Designing a minibinder against a Legionella killer protein

The target is a putative prophage maintenance system killer protein from Legionella.

Target sequence: MELIFLTVEDVVFIQSEILSNASATDIGKLESALKRAEQYHHYENINDIIELTAIYIIGIAKAHAFPDGNKRTAFLSATYFLDLNGYALEENSELPDIIEKAASGVVDRERLVELLKPYIFSNE

Starting binder sequence: SEAAARRLRLLVFLLALELEAENPERSEEEYFRRIFAVVKRRDPDATEEQVRALVREEVAKSEKARAYFRR

Structure prediction before any mutation:
């Protein structure tokens, strides 16, 4: 089964749903952040859906491609990425804090994977 | 177009996620009615049949998730 990756258009659309007047300030930063997950998959053989999701969260939240809502956009984009690949992320009160810690660098990628793992399951 | 279909799927996904957060016990018909009201305004080319199929898919995924985590 081939993994389905996020596009710039996906993430921009998601961000526009969070804010009524969404505008990207740096599409190139967003594109670079999204490409990083694909590069890990293709060149470093990262196939673990949870690890790729963590790469997306950190990359999108830190990219500063939007003037506002970067962390919320990162969360929703990650949820959609999981959905595209036959997974689901359980909604729960812990996730906003986990995402914020990852965005601020308090939690690194390895720790983020461990924190997300209990909330992710396969629909198939 | 494929781009239009992808966007419709993403819109329905986001709306379903929001409705589930409000009340996970809604019937599939209530999900459809609320989602189609929004979709009709935003994508006038989307058909009732397309949206019903997408909503059914989202509700089925939601039910699987709740069953898994409620165990």
């Amino acid at each position: 089964m081939e993994l389905i990756f996020l596009t710039v258009e996906d993430v921009v659309f998601i961000q526009s749903e969070i804010l009524s007047n969404a505008s990207a300030t740096d599409i190139g930063k967003l594109e670079s952040a999204l490409k990083r997950a694909e590069q890990y998959h293709h060149y470093e053989n990262i196939n673990d859906i949870i690890e790729l999701t963590a790469i997306y969260i950190i990359g999108i939240a830190k990219a500063h491609a939007f003037p506002d809502g970067n962390k919320r956009t990162a969360f929703l984009s990650a949820t959609y990425f999981l959905d595209l690949n036959g997974y689901a992320l359980e909604e729960n009160s812990e996730l906003p804090d986990i995402i914020e810690k990852a965005a601020s660098g308090v939690v690194d990628r390895e720790r983020l994977v461990e924190l997300l793992k209990p909330y992710i399951f396969s629909n198939e | 177009s494929e781009a239009a279909a992808r966007r419709l799927r993403l819109l329905v996904f986001l709306l379903a996620l929001e409705l589930e957060a409000e009340n996970p016990e809604r019937s599939e018909e209530e999900y459809f009615r609320r989602i189609f009201a929004v979709v009709k305004r935003r994508d006038p080319d989307a058909t009732e049949e397309q949206v019903r199929a997408l909503v059914r898919e989202e509700v089925a995924k939601s039910e699987k998730a709740r069953a898994y985590f409620r165990r």

All structures and binding effects described here are predicted by computation, and none has been measured.

Variant 1. Say we mutate phenylalanine 13 to tyrosine and lysine 64 to arginine in the starting binder. Is the prediction a gain, a loss or no real change in binding? Result: A predicted gain. Binder Phe13, in helix 1, rests against target Thr79, Tyr80 and Asp83. Tyrosine keeps the ring against Tyr80 and Asp83, and its hydroxyl allows a hydrogen bond to the Thr79 backbone. In helix 3, binder Arg64 hydrogen-bonds to target Asn123, whose backbone the lysine bonded. Either mutation could be responsible, and both enter the template, the best design so far.

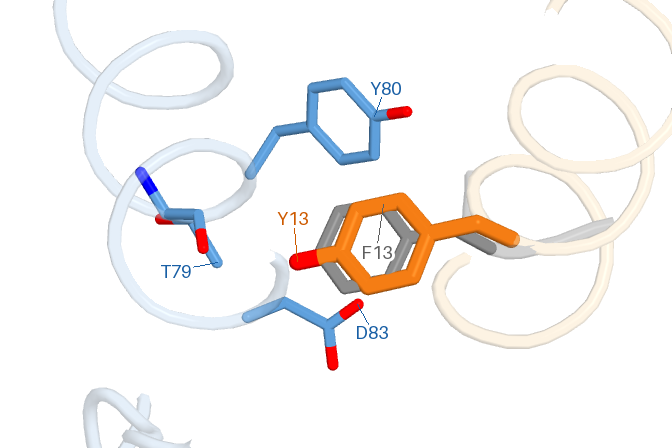
Phenylalanine 13 to tyrosine, with the old side chain gray, the new one orange, and target Thr79, Tyr80 and Asp83 blue. These views use one predicted model apiece and draw its polar contacts as dashes; a bond that most other predictions lack is treated as absent in the text.

Variant 2. Does mutating leucine 14 to valine and alanine 65 to serine make the modelled association less stable? Result: Yes, far less stable. Binder Leu14 lies against target Phe13, Ile14 and Glu17, whereas the shorter valine makes no lasting contact. Binder Ser65 still touches target Phe121, as alanine does, so the lost packing at position 14 is the likelier cause. The template stays.

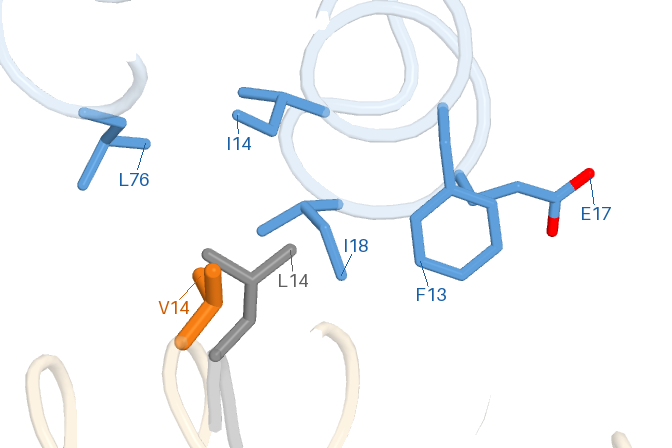
Leucine 14 to valine, with target Phe13, Ile14, Glu17, Ile18 and Leu76.

Variant 3. Would you expect mutating arginine 9 to histidine and glutamate 58 to arginine to destabilise the complex? Result: No, the complex is predicted to be stabilised. Binder Arg9 in helix 1 has no regular partner, but histidine lies against target Tyr80 and hydrogen-bonds to it. In helix 3, binder Glu58 puts a negative charge near target Asp83, and arginine turns that repulsion into a salt bridge. Both changes plausibly help, though their shares cannot be separated. This variant becomes the template.

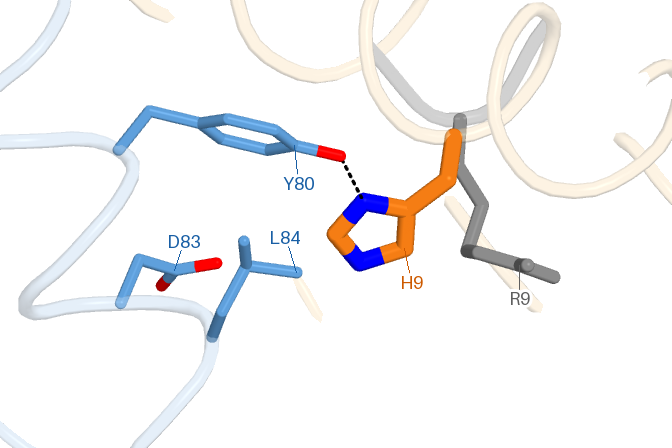
Arginine 9 to histidine, with target Tyr80, Asp83 and Leu84.

Variant 4. Is the binder worse than the template after mutating arginine 42 to lysine and tyrosine 68 to histidine? Result: No, it is predicted to bind about the same. In helix 2, binder Lys42 preserves the arginine's salt bridge with target Glu17. In helix 3, binder His68 takes over the tyrosine's contact with target Phe121. A charge replaces a charge and a ring replaces a ring, which probably explains the tie. Neither mutation is kept.

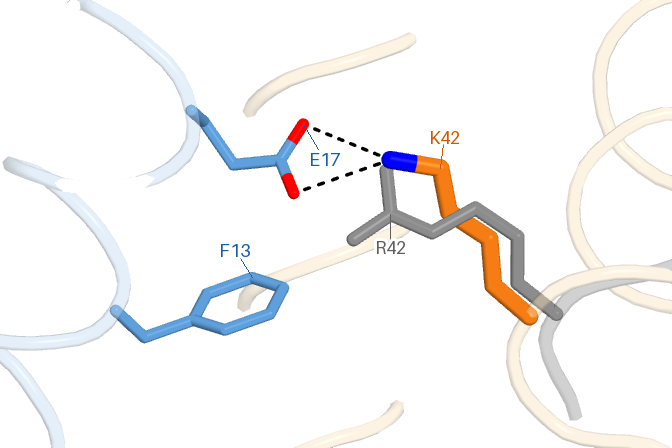
Arginine 42 to lysine, with target Phe13 and Glu17.

Variant 5. Suppose we mutate leucine 11 to tyrosine and leucine 17 to arginine. Gain, loss or no real change? Result: No real change in predicted binding. Binder Tyr11 meets target Phe13 as the leucine does. Binder Leu17, also in helix 1, only grazes target Leu76, while arginine settles against it and forms a salt bridge with target Glu91. The added contacts bring no evident benefit, perhaps because ordering and desolvating a long charged side chain has a cost. The template is unchanged.

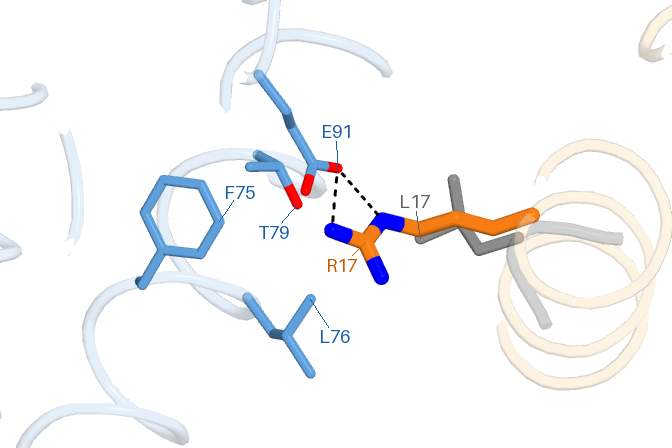
Leucine 17 to arginine, with target Phe75, Leu76, Thr79 and Glu91.

Variant 6. Does mutating tyrosine 13 to phenylalanine and arginine 42 to lysine make the association less stable? Result: No, computed stability is about the same. Binder Phe13 gives up the hydrogen bonds to target Thr79 but packs against Thr79, Tyr80 and Asp83, and binder Lys42 keeps the pairing with target Glu17. The ring at position 13 seems to matter more than its hydroxyl. The template stays.

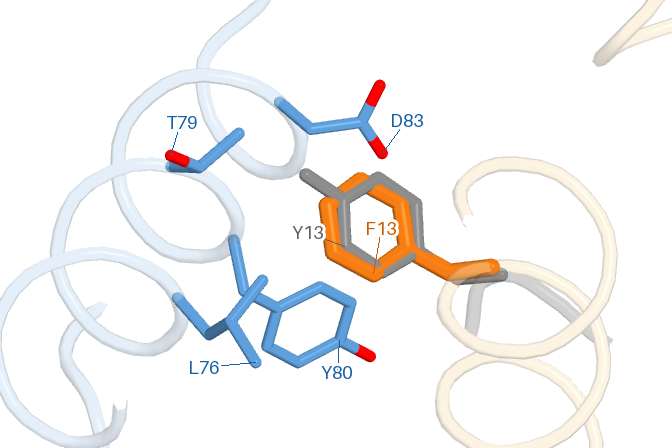
Tyrosine 13 to phenylalanine, with target Leu76, Thr79, Tyr80 and Asp83.

Variant 7. Would you expect mutating leucine 10 to histidine and tyrosine 68 to isoleucine to destabilise the complex? Result: Yes, the prediction is far worse, and the binder can no longer be placed reliably. In the template, binder Leu10 nestles among target Asp10, Phe13, Ile14 and Tyr80, and binder Tyr68 touches target Phe121. A polar histidine probably suits the leucine's largely hydrophobic surroundings poorly, although the isoleucine may contribute. Both mutations are dropped.

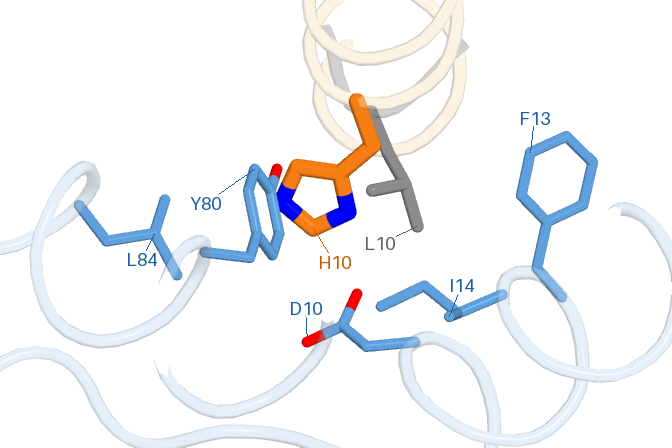
Leucine 10 to histidine, overlaid on the template's pose, with target Asp10, Phe13, Ile14, Tyr80 and Leu84.

Variant 8. Is the binder worse than the template after mutating arginine 6 to leucine and tyrosine 13 to methionine? Result: Yes, it is predicted to bind far worse, with no dependable binding arrangement. Binder Arg6, in helix 1, normally forms a salt bridge with target Asp10, hydrogen-bonds to the backbone of target Phe5 and touches target Leu84. A leucine side chain can supply neither polar interaction, and methionine removes the ring beside target Tyr80 and Asp83. Either loss could be decisive, and the template stays.

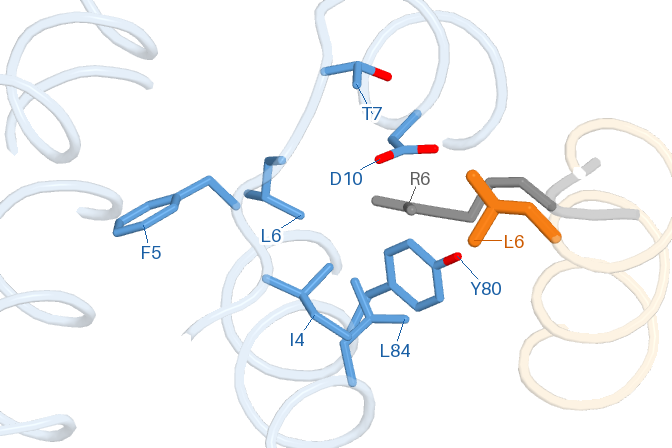
Arginine 6 to leucine, with target residues including Phe5, Asp10, Tyr80 and Leu84.

Variant 9. Say we mutate arginine 6 to histidine and arginine 64 to histidine. Gain, loss or no real change? Result: A large predicted loss. Binder His6 hydrogen-bonds to target Asp10 and touches target Tyr80 and Leu84, but lacks the salt bridge and the bond to target Phe5. Binder His64 rests on target Phe121 and Asn123, giving up the arginine's bond to the Asn123 backbone and its contact with target Glu124. Shorter and mostly uncharged, histidine appears to be a poor substitute at one or both sites. Neither is kept.

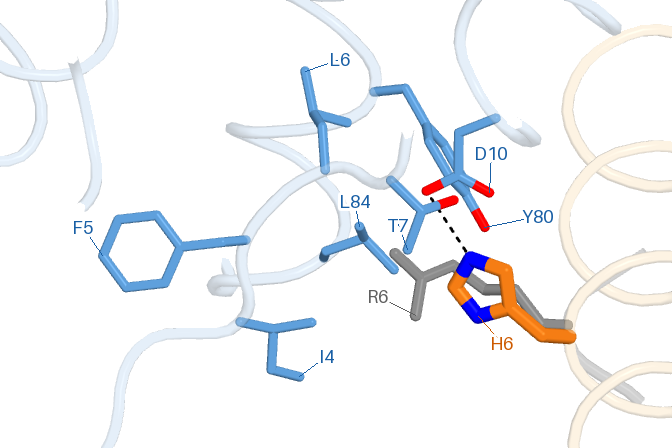
Arginine 6 to histidine, with target residues including Phe5, Asp10, Tyr80 and Leu84.

Variant 10. Does mutating arginine 7 to phenylalanine and arginine 42 to histidine make the association less stable? Result: Yes, the modelled association is less stable. Binder position 7, in helix 1, contacts target Phe13 with either side chain. Binder His42, however, hardly reaches target Glu17, so the missing salt bridge is the more likely explanation. The template is retained.

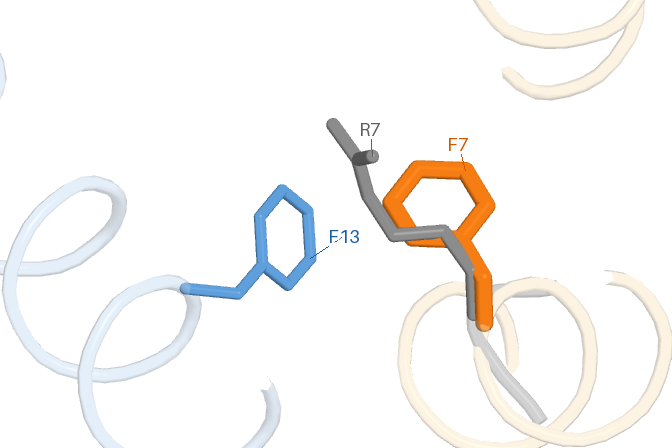
Arginine 7 to phenylalanine, with target Phe13.

Variant 11. Would you expect mutating histidine 9 to valine and tyrosine 13 to histidine to destabilise the complex? Result: Yes, strong destabilisation is predicted. Binder Val9 loses the histidine's packing and hydrogen bond with target Tyr80. Binder His13 still bonds to target Thr79 and touches target Tyr80 and Asp83, but with a smaller, more polar ring. Binder Arg6 also loses touch with target Leu84. Poorer coverage around Tyr80 may be the cause, through either mutation or both, and neither is carried forward.

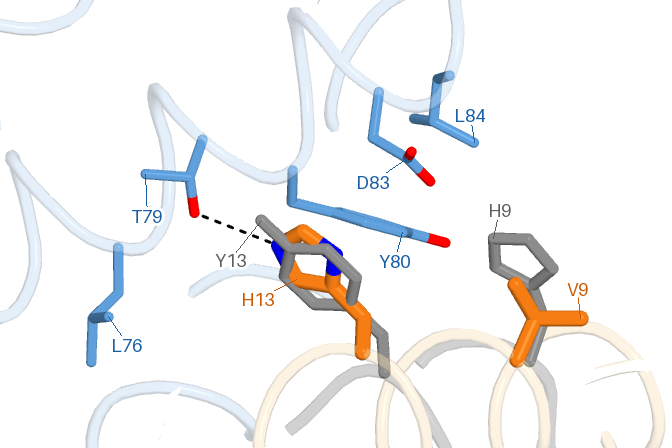
Tyrosine 13 to histidine and histidine 9 to valine, with target Leu76, Thr79, Tyr80, Asp83 and Leu84.

Variant 12. Is the binder worse than the template after mutating leucine 11 to methionine and lysine 61 to leucine? Result: Yes, predicted binding is far worse. Binder Met11 maintains the contact with target Phe13. In helix 3, binder Lys61 has a salt bridge with target Asp83 and a backbone hydrogen bond to target Asn123, whereas leucine merely leans on Asn123. Losing those polar contacts probably does the damage, so the template stays.

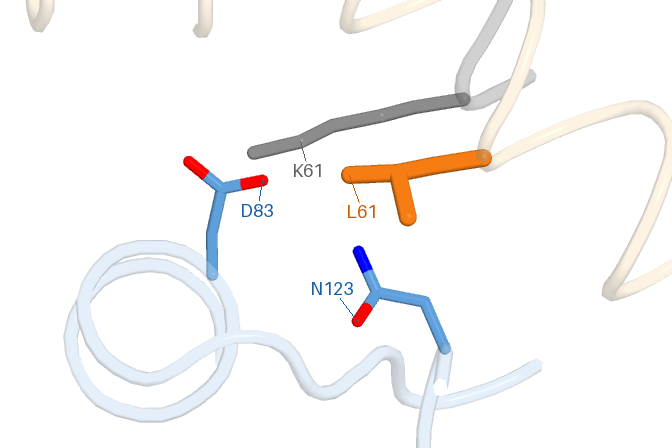
Lysine 61 to leucine, with target Asp83 and Asn123.

Variant 13. Suppose we mutate arginine 6 to methionine and tyrosine 13 to isoleucine. Gain, loss or no real change? Result: A large predicted loss, leaving the binder's position uncertain. Methionine is long but cannot reproduce the arginine's polar contacts with target Asp10 and Phe5. Branched isoleucine lacks the flat ring that fits beside target Tyr80 and Asp83. As in variant 8, hydrophobicity alone seems insufficient at this pair of positions. The variant is discarded.

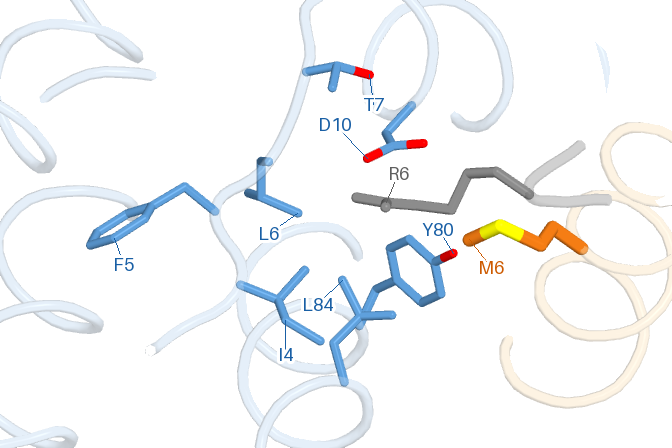
Arginine 6 to methionine, with target residues including Phe5, Asp10, Tyr80 and Leu84.

Variant 14. Does mutating leucine 11 to tyrosine and arginine 42 to phenylalanine make the association less stable? Result: Yes, computed stability falls sharply. Binder Tyr11 keeps target Phe13 and adds target Ile18, while binder Leu14 trades target Phe13 and Glu17 for Ile18. Binder Phe42 only brushes Glu17 and cannot form the salt bridge. Since Tyr11 is tolerated in variant 5, the lost charge is the stronger suspect, though the altered Leu14 packing may contribute. The template stays.

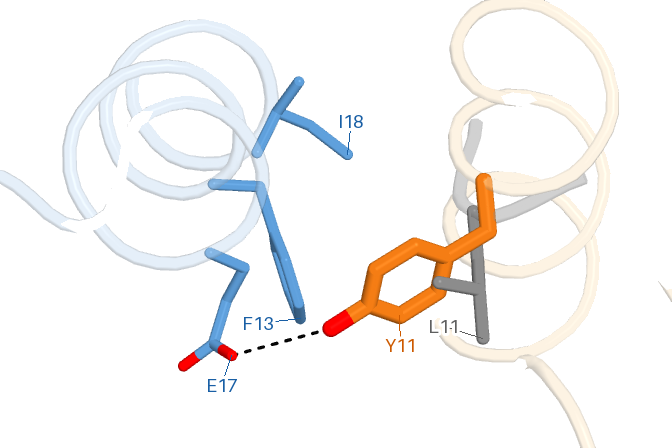
Leucine 11 to tyrosine, with target Phe13, Glu17 and Ile18.

Variant 15. Would you expect mutating leucine 11 to proline and lysine 61 to glutamine to destabilise the complex? Result: Yes, severe destabilisation is predicted, and no trustworthy bound structure emerges. Proline replaces a side chain that touches target Phe13 and, lacking a backbone amide hydrogen, may distort helix 1. Neutral glutamine cannot keep the lysine's salt bridge with target Asp83. Either could account for the outcome, and neither is kept.

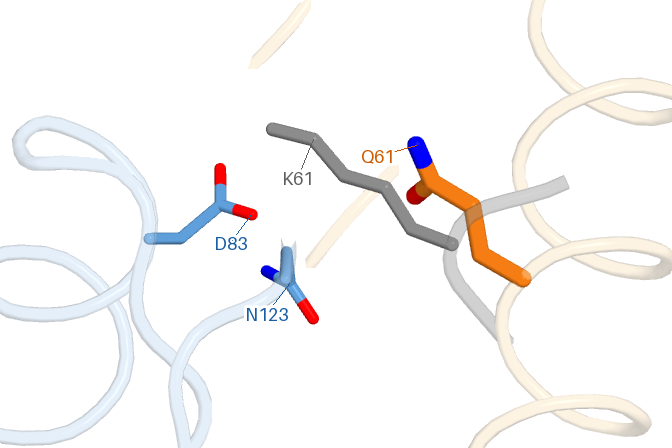
Lysine 61 to glutamine, with target Asp83 and Asn123.

Variant 16. Is the binder worse than the template after mutating tyrosine 13 to phenylalanine and tyrosine 68 to lysine? Result: No, it is expected to bind about the same. Binder Phe13 again exchanges hydrogen bonding to target Thr79 for packing. Binder Lys68 leaves target Phe121 and bonds to the backbone of target Ser122, while binder Ala65 also leaves Phe121 and gains a backbone hydrogen bond to target Asn123. These exchanges may roughly cancel. The template is unchanged.

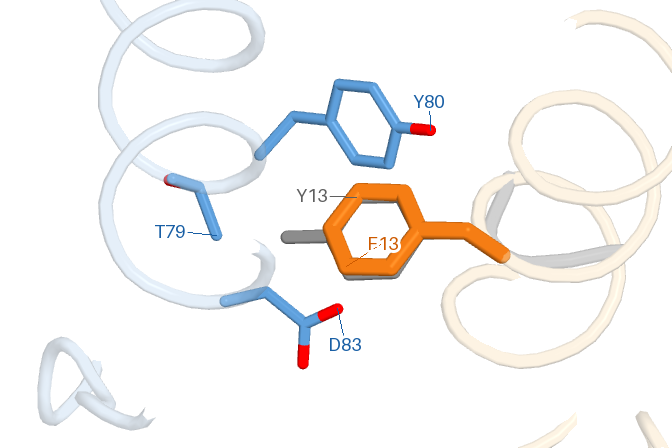
Tyrosine 13 to phenylalanine, with target Thr79, Tyr80 and Asp83.

Variant 17. Say we mutate tyrosine 13 to phenylalanine and arginine 56 to lysine. Gain, loss or no real change? Result: No real change is predicted. Binder position 56, in helix 3, has no persistent target contact with either residue, so this nearly isolates the tyrosine hydroxyl. Packing against target Thr79, Tyr80 and Asp83 appears sufficient in this template, even without the hydrogen bonds to Thr79. Neither mutation is adopted.

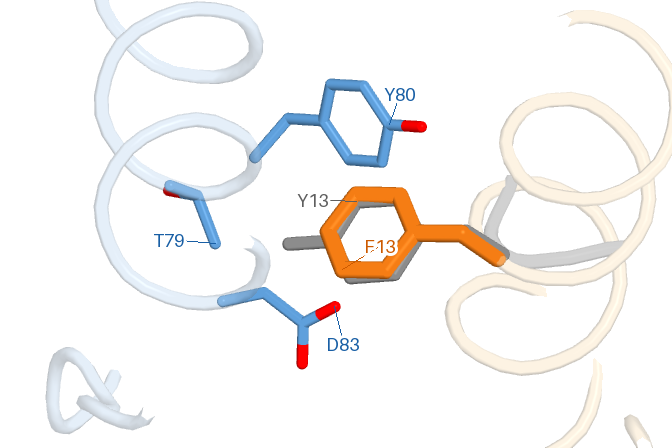
Tyrosine 13 to phenylalanine, beside target Thr79, Tyr80 and Asp83.

Variant 18. Does mutating tyrosine 68 to glutamate and phenylalanine 69 to methionine make the association less stable? Result: No, modelled stability is about the same. Binder Glu68 still rests on target Phe121, and binder Met69 keeps the phenylalanine's contacts with target Glu90 and Phe121. This end of helix 3 apparently does not need aromatic rings. The template stays.

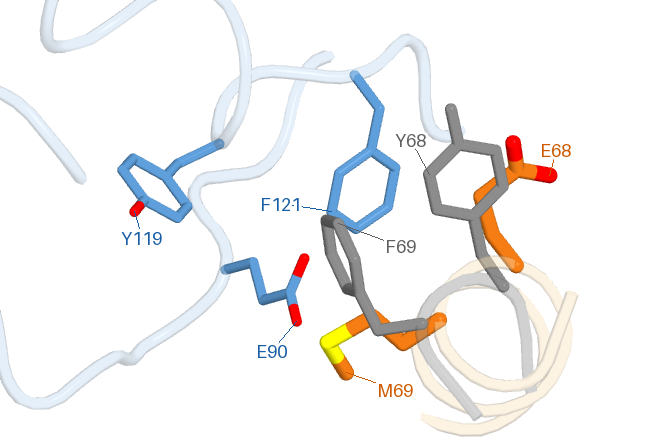
Phenylalanine 69 to methionine and tyrosine 68 to glutamate, with target Glu90, Tyr119 and Phe121.

The best design overall is variant 3, which is predicted to bind far better than the starting binder. It carries arginine 9 to histidine, phenylalanine 13 to tyrosine, glutamate 58 to arginine and lysine 64 to arginine.

Final binder sequence: SEAAARRLHLLVYLLALELEAENPERSEEEYFRRIFAVVKRRDPDATEEQVRALVRERVAKSERARAYFRR

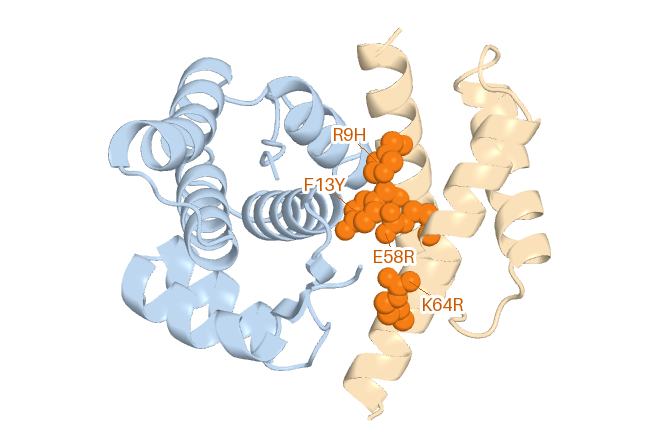
The final complex, with the target pale blue, the binder pale orange and the side chains that differ from the start as orange spheres.

Because the mutations come in pairs, what this target wants at any single position is an inference. The predictions favor a hydrophobic face on binder helix 1, with Leu10 and Leu14 against target Phe13 and Ile14. Beside target Tyr80, they favor histidine at binder position 9 and either tyrosine or phenylalanine at 13.

Around that core, they favor positive charges facing the target's acidic residues: binder Arg6 for target Asp10, arginine or lysine at binder position 42 for target Glu17, and binder Arg58 and Lys61 for target Asp83. Binder Arg64 suits the target's tail at Asn123. Binder positions 11, 17, 68 and 69 accept some substitutions without a predicted gain.

The predictions argue against removing the charge at binder positions 6, 42 or 61, placing an acid near target Asp83, shortening binder Leu14, putting a polar residue in place of binder Leu10, or introducing proline into helix 1.